Engineer: The target is a hemerythrin domain-containing protein from Bacillota: MSRLTNFKRQHREIRELISTITPLLDRDLLLIEPTQVRYQLSALLGKLMMHLAMEDRFLYPRLIKSKNRQIQTTANRFSTEMGDLVKVFNDYSKKWLSSSSIRANPDAFIEDSHDTFRALLNRVDLEDLELYPLVEEAG

The starting design is an 80-residue minibinder: MTPEQRDLLNSIAFSLAGLKEFKDDAMEFVRQEAKDNGEPPIEASERRVEREVMAGLGELAAKDLPRIKAFAKVVAESLQ

Here is the predicted structure of the unmutated complex.
């Protein structure tokens, strides 16, 4: 069993939540029934905060100290960028805390959501395609 | 319950589910690492694993606690 098994599962669950939310990013739907998207955002926030804390507390500190130079270099680069992602998502979560805030500004919500999800998916893709394979190859 | 109260309740419920998942997944990770490093499965080794995981859980919970307190206050005020 790879020590990354649960991190990969968390990535799949994050992608699934984003794919569930993305079709709800429609102005007419948000004006009528923002409650559904708001519920799914709460699910994404909970999963993401847990996942990022797992990476920050357990995974990245170990990878940064790796004797494998490629793992160490890649992990340091990703760790430096993690703080920015956390800030982006925290600011996004505060801004869109309620259904009423979404209903009041649906175009801004759609734009912010696309920007935030793109940044998150880009990070998840880079971890799955670059960092995690290096870690698993080294054993 | 107002829509705003429902939104906040859902946010807190998912945050609490995240804390539980964090604990379970972190225990698996740190236990596997201890096993891979050849730590014997004795009480002292298990306590070390639990301490490391609980420290991480405490850090995550502290991040969520202000939001949980704010919701509890809103609910308490709505009952007056």
């Amino acid at each position: 069993m790879s020590r990354l098994t649960n991190f990969k599962r968390q990535h799949r669950e994050i992608r699934e939540l984003i794919s569930t939310i993305t079709p709800l990013l429609d102005r007419d739907l948000l004006l009528i029934e923002p409650t559904q998207v708001r519920y799914q955002l709460s699910a994404l926030l909970g999963k993401l905060m847990m996942h990022l804390a797992m990476e920050d507390r357990f995974l990245y500190p170990r990878l940064i100290k790796s004797k494998n130079r490629q793992i160490q270099t890649t992990a340091n680069r990703f760790s430096t960028e993690m703080g920015d992602l956390v800030k982006v998502f925290n600011d996004y979560s505060k801004k869109w805390l309620s259904s009423s805030s979404i209903r009041a500004n649906p175009d801004a919500f759609i734009e912010d959501s696309h920007d935030t999800f793109r940044a998150l998916l880009n990070r998840v893709d880079l971890e799955d395609l670059e960092l995690y394979p290096l870690v698993e190859e080294a054993g | 319950m107002t829509p705003e109260q429902r939104d906040l309740l859902n946010s807190i419920a998912f945050s609490l589910a995240g804390l539980k998942e964090f604990k379970d997944d972190a225990m698996e990770f740190v236990r596997q690492e201890a096993k891979d490093n050849g730590e014997p499965p004795i009480e002292a080794s298990e306590r070390r694993v639990e301490r490391e995981v609980m420290a991480g859980l405490g850090e995550l919970a502290a991040k969520d606690l202000p939001r949980i307190k704010a919701f509890a206050k809103v609910v308490a005020e709505s009952l007056q």

How does it sit?

Analyst: All structures and binding outcomes here are computed, not measured. The binder's first helix makes most of the contact, laying F14, F22 and F29 along the target's helices, while its E21, D25 and E33 pair with positive target side chains. The second helix adds E52, E59, L60 and K63.

Engineer: Binder A70, in the second helix, has no lasting target contact. What does A70L do?

Analyst: Computed binding goes up, making this the running best. Leucine finds no steady partner either, and binder K63 leaves target M49, so the contacts don't explain the gain.

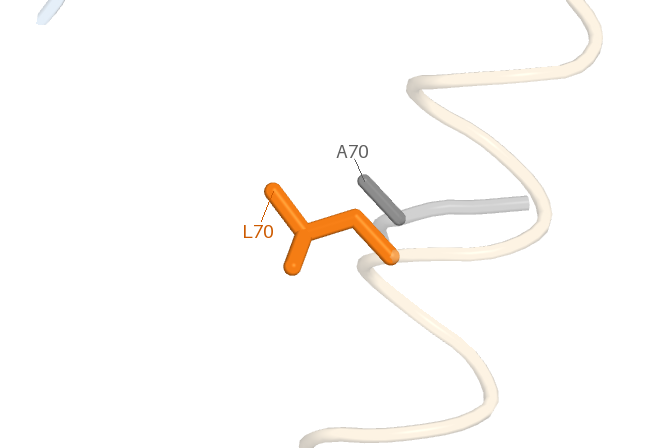
A70L, with the old side chain gray and the new orange; target residues, otherwise blue, are too distant to appear. In every panel, a dashed line is a polar contact in that particular model; a bond that most other predictions lack is treated as absent in the text.

Engineer: Nearby D64, R67 and F71 also lack steady contacts. What about D64F, R67I and F71A?

Analyst: Together they are predicted to stabilize the complex, and they carry forward. F64 rests on target G46 and M49, I67 on L45 and M49, and A71 on L97. Binder L60 also gains target M49 and M50, and L70 reaches K94. Nonpolar side chains probably suit this greasy patch better than charges, though no single edit can be credited.

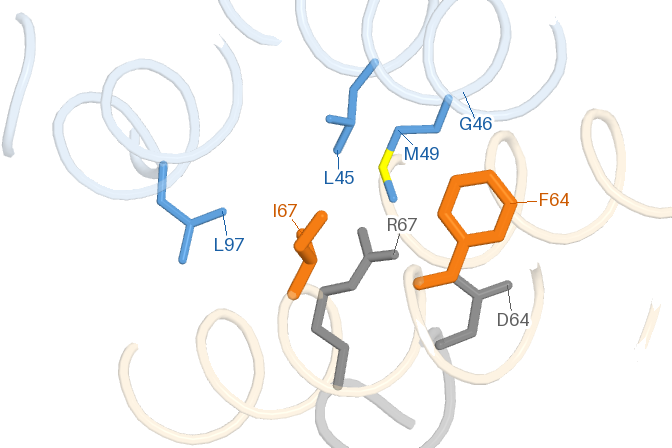
D64F and R67I with target L45, G46, M49 and L97.

Engineer: Binder A26 sits against target M54 and F58. How does A26G fare?

Analyst: It is predicted to be neutral, so the running best stays. Glycine only grazes those residues, suggesting the methyl group contributes little.

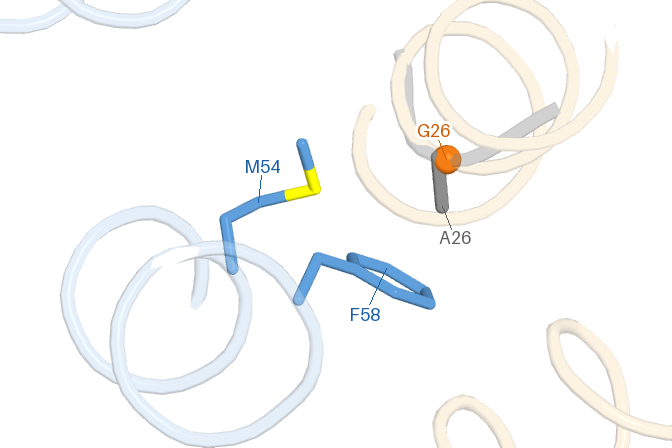
A26G beside target M54 and F58.

Engineer: And P3D, where the proline just brushes target S99?

Analyst: Computed binding holds level. Aspartate touches target T35 and S99 and forms a salt bridge with R103, but water may compete for such a peripheral pairing.

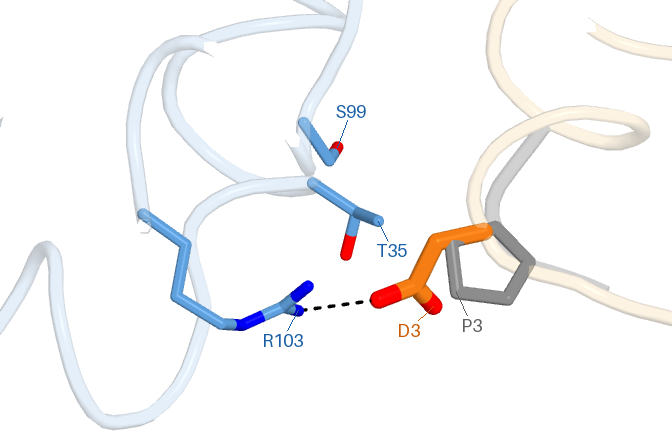
P3D with target T35, S99 and R103.

Engineer: Suppose P3D comes with V30L and A44E. Binder V30 touches target F58, and A44 has no steady partner.

Analyst: The candidate is predicted to be neutral. D3 again pairs with target R103, L30 keeps the F58 contact, and E44 stays free. Binder E52 loses its salt bridge to target R62, so gains and losses may cancel.

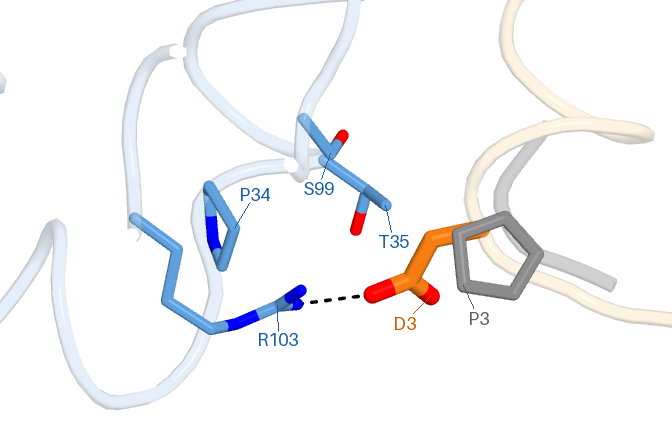
P3D near target P34, T35, S99 and R103.

Engineer: What about A13G, at a first-helix position without steady target contact?

Analyst: Computed binding drops sharply. The pose shifts, glycine skims target S42, G46 and M50, and binder D7 loses its hold on target R38 and S99. Glycine's flexibility may unsettle the helix that positions these contacts.

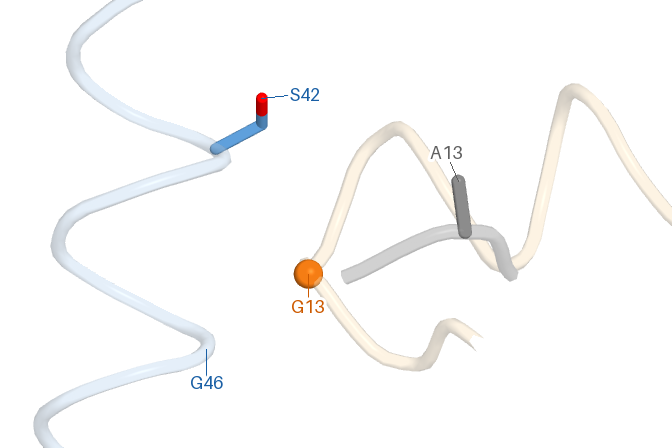
A13G near target S42 and G46, with the old binder overlaid on the new pose.

Engineer: How about P3D and A26G with G18A? Binder G18 lightly touches target G46 and M50.

Analyst: Predicted binding is about the same. A18 settles against target G46, D3 pairs with R103, and G26 makes only faint contact. There seems to be room for a methyl at position 18.

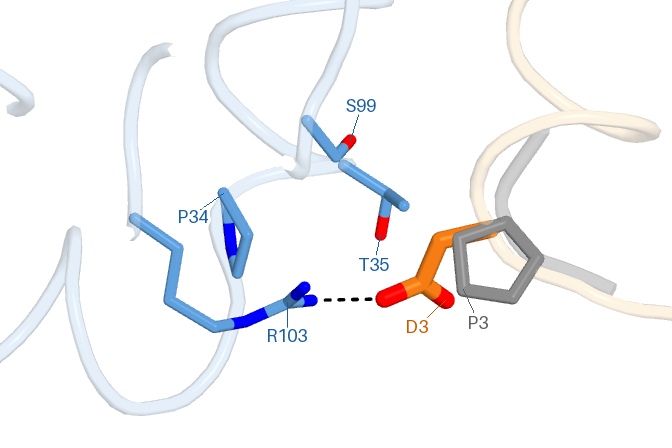
P3D alongside target P34, T35, S99 and R103.

Engineer: Binder S45, in the second helix, has no regular target partner. Does S45V matter?

Analyst: It is predicted to be neutral. Valine also stays off the target, which probably explains the indifference.

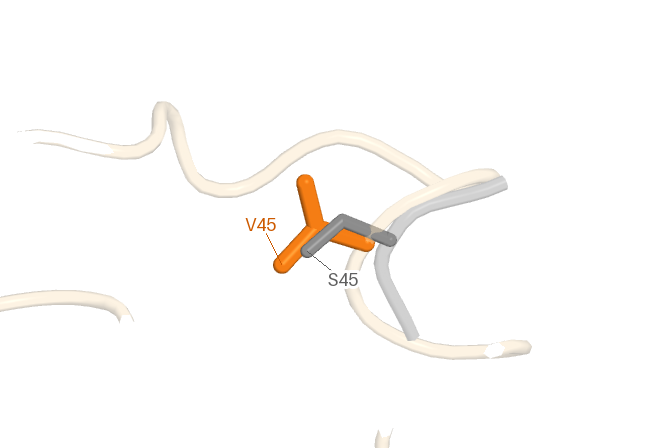
S45V, with no target residue near enough to draw.

Engineer: Take D7P, E21R and E59D. Binder D7 touches target R38 and hydrogen-bonds to S99. E21 pairs with target R9 and K47, near E13 and M50, and E59 pairs with R57.

Analyst: The combination is predicted to destabilize the complex greatly. Proline loses the hydrogen bonds. R21 gains a salt bridge to target E13 but faces positive R9 and K47, while D59 keeps its pairing. Repulsion and a helical proline are both plausible causes, though neither is isolated.

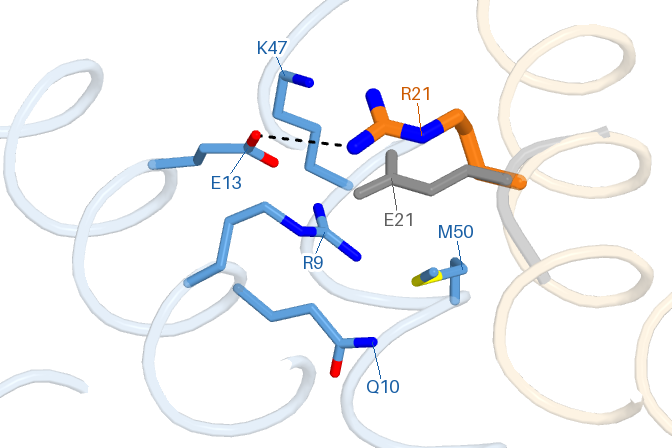
E21R among target R9, Q10, E13, K47 and M50.

Engineer: What of A26L, E28R and E59K? Binder A26 touches target M54 and F58, E28 hydrogen-bonds to N6, and E59 pairs with R57.

Analyst: Computed binding goes far down. L26 keeps only target F58, R28 lies near R9, and K59 faces R57. Adding positive charge to a positive surface probably hurts, although leucine's bulk could contribute.

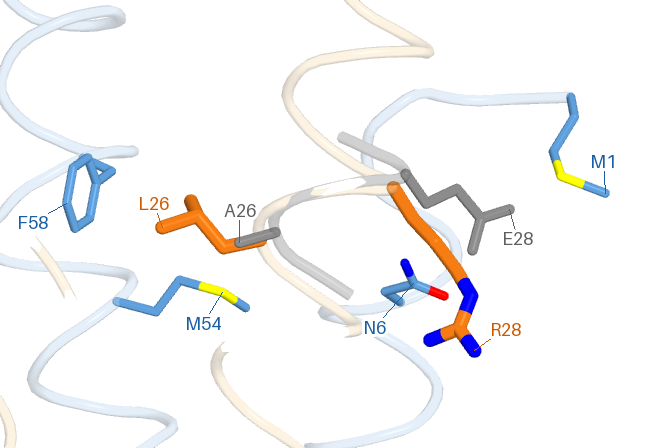
A26L and E28R with target M1, N6, M54 and F58.

Engineer: Binder L60 lies against target M49, M50 and A53. What happens with L60V?

Analyst: It is predicted to be deleterious. Valine keeps A53 but loses both methionines, likely because it is too short to span the patch.

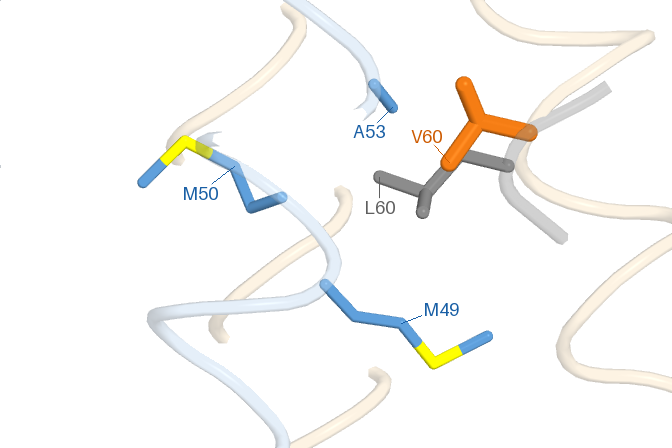
L60V with target M49, M50 and A53.

Engineer: And F29Y, where the ring nestles among target R3, F7, F58 and R62?

Analyst: Computed binding hardly moves. Tyrosine keeps those partners, and binder E33 adds a salt bridge to target R3. The hydroxyl appears tolerated without adding much.

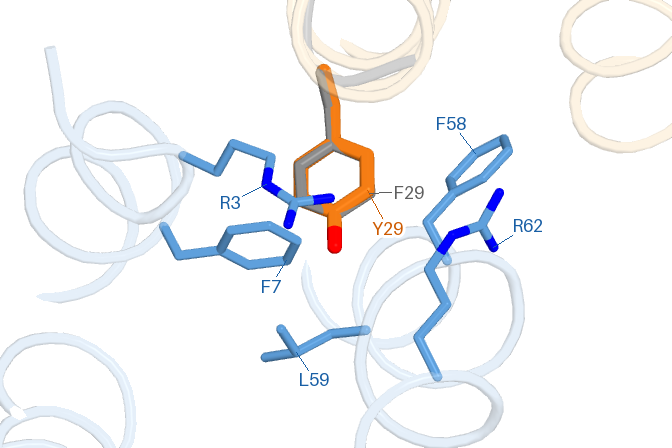
F29Y amid target R3, F7, F58, L59 and R62.

Engineer: Binder A17 has no steady target contact. How does A17P do?

Analyst: It is predicted to be strongly deleterious. Proline makes no lasting contact either, but binder A26, F64 and I67 lose target M54, G46 and L45, respectively. Lacking a backbone amide hydrogen, proline probably distorts the first helix and disturbs how both helices sit.

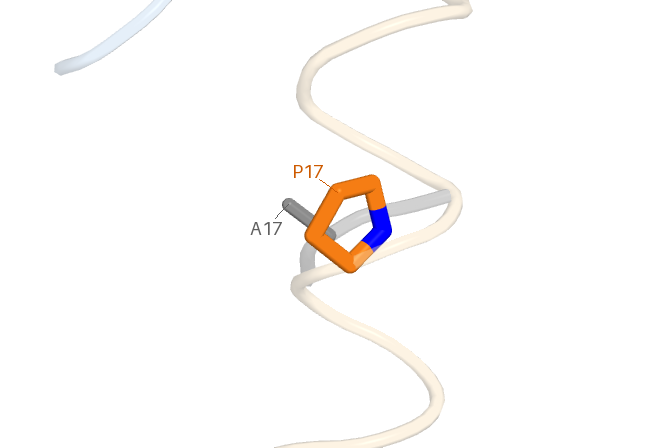
A17P, with no target residue within drawing range.

Engineer: Now Q5E joins G18A and A26G. Binder Q5 has no steady partner, G18 skims target G46 and M50, and A26 touches M54 and F58.

Analyst: The prediction is essentially unchanged. E5 stays free, A18 meets target G46, and G26 loosens its contacts. Both small-residue swaps again seem tolerated.

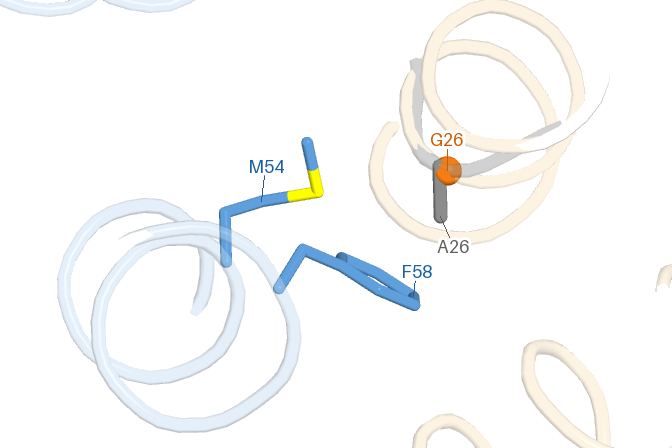
A26G next to target M54 and F58.

Engineer: What about E33D, E52Q and E59K? Binder E33 and E52 pair with target R62, E52 also touches F58, and E59 pairs with R57.

Analyst: Computed binding falls steeply. D33 bridges to target R3 and R62, but Q52 loses its salt bridge and K59 puts a like charge beside R57. Poorer charge matching is the likely cause, though E59K is never seen alone.

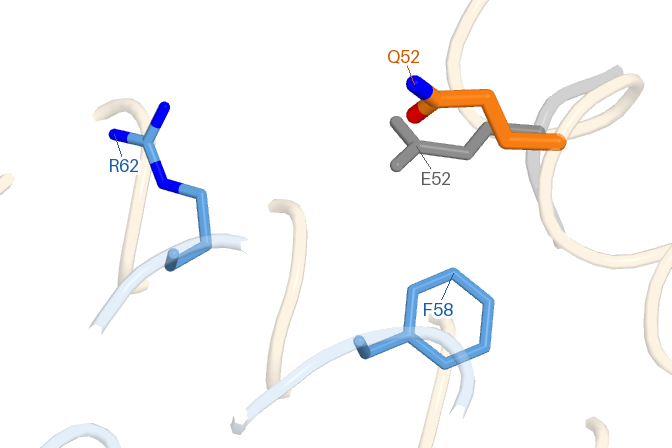
E52Q with target F58 and R62.

Engineer: And G18P, at the glycine that grazes target G46 and M50?

Analyst: It is predicted to destabilize the complex severely. Proline touches target M50, while binder E21 stops packing against K47 and M50. Since candidates with alanine here hold level, backbone strain seems likelier than a strict need for glycine.

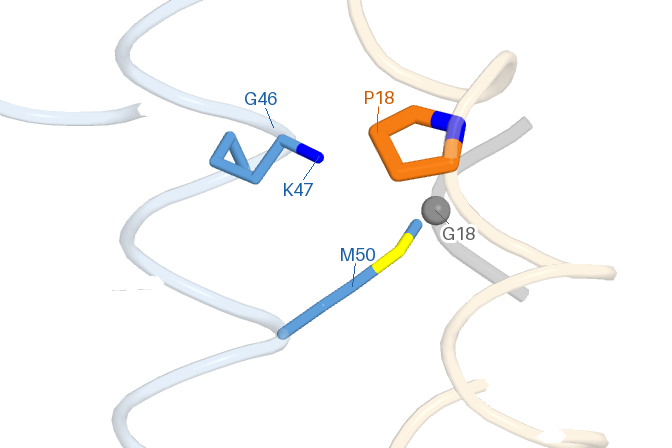
G18P beside target G46, K47 and M50.

Engineer: Consider E4R, R6E and F29V. Binder E4 brushes target S100, R6 rests on T35, and F29 contacts R3, F7, F58 and R62.

Analyst: The set is predicted to be neutral. R4 and E6 make only glancing contact, and V29 touches target N6 and F7. The ring appears dispensable in this combination, though the contacts don't explain why.

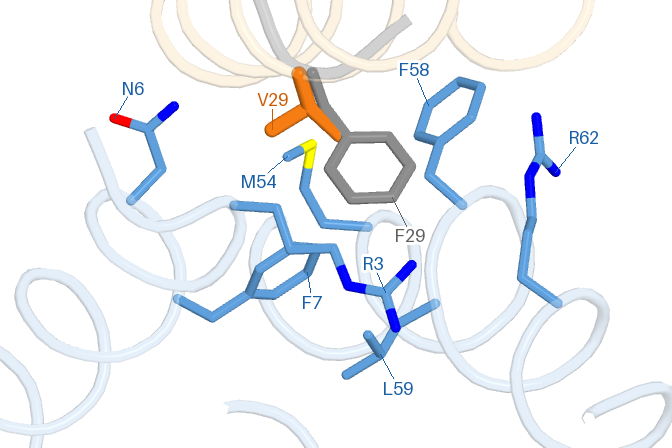
F29V with target R3, N6, F7, M54, F58, L59 and R62.

Engineer: Binder A71 touches target L97. What does A71K bring?

Analyst: Computed binding stays level. Lysine keeps L97 and hydrogen-bonds to its backbone, but sits near positive target R38. Binder D7 trades its hydrogen bonds to target S99 for a salt bridge with R38, so the effects may offset.

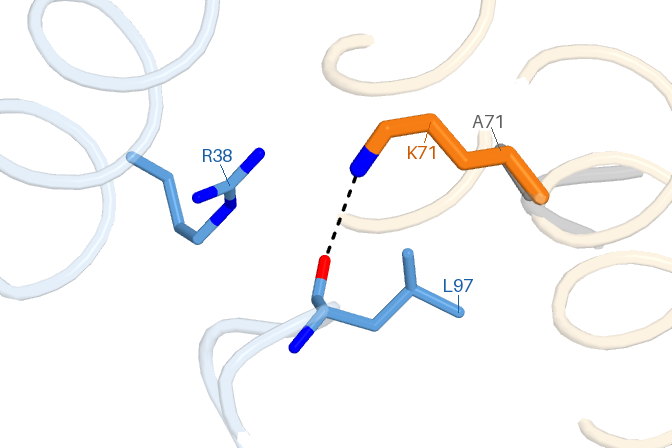
A71K with target R38 and L97.

Engineer: Which design is best overall?

Analyst: The candidate carrying A70L, D64F, R67I and F71A, with far better predicted binding than the start and a confidently modelled interface: MTPEQRDLLNSIAFSLAGLKEFKDDAMEFVRQEAKDNGEPPIEASERRVEREVMAGLGELAAKFLPIIKLAAKVVAESLQ

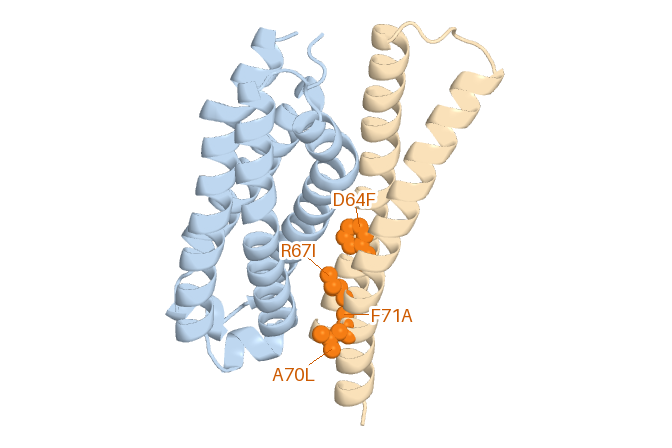
The final complex, with the target pale blue, the binder pale orange and side chains that differ from the start as orange spheres.

Engineer: So what does this target want from a binder?

Analyst: The predictions favor a nonpolar face on the second helix. That means leucine rather than valine at binder position 60, F64 and I67 over the patch around target M49, and L70 and A71 near target L97. On the first helix, F14 and F22 supply aromatic packing, though neither is varied, while position 29 is more forgiving.

They also favor acidic residues at binder positions 21, 25, 33, 52 and 59, facing target R9, K47, R57 and R62, with binder D7 and E28 supplying hydrogen bonds. That evidence comes from contacts and combined edits. They argue against positive charges facing those target residues, glycine at binder position 13, and proline at 17 or 18, where an undisturbed helix appears to matter.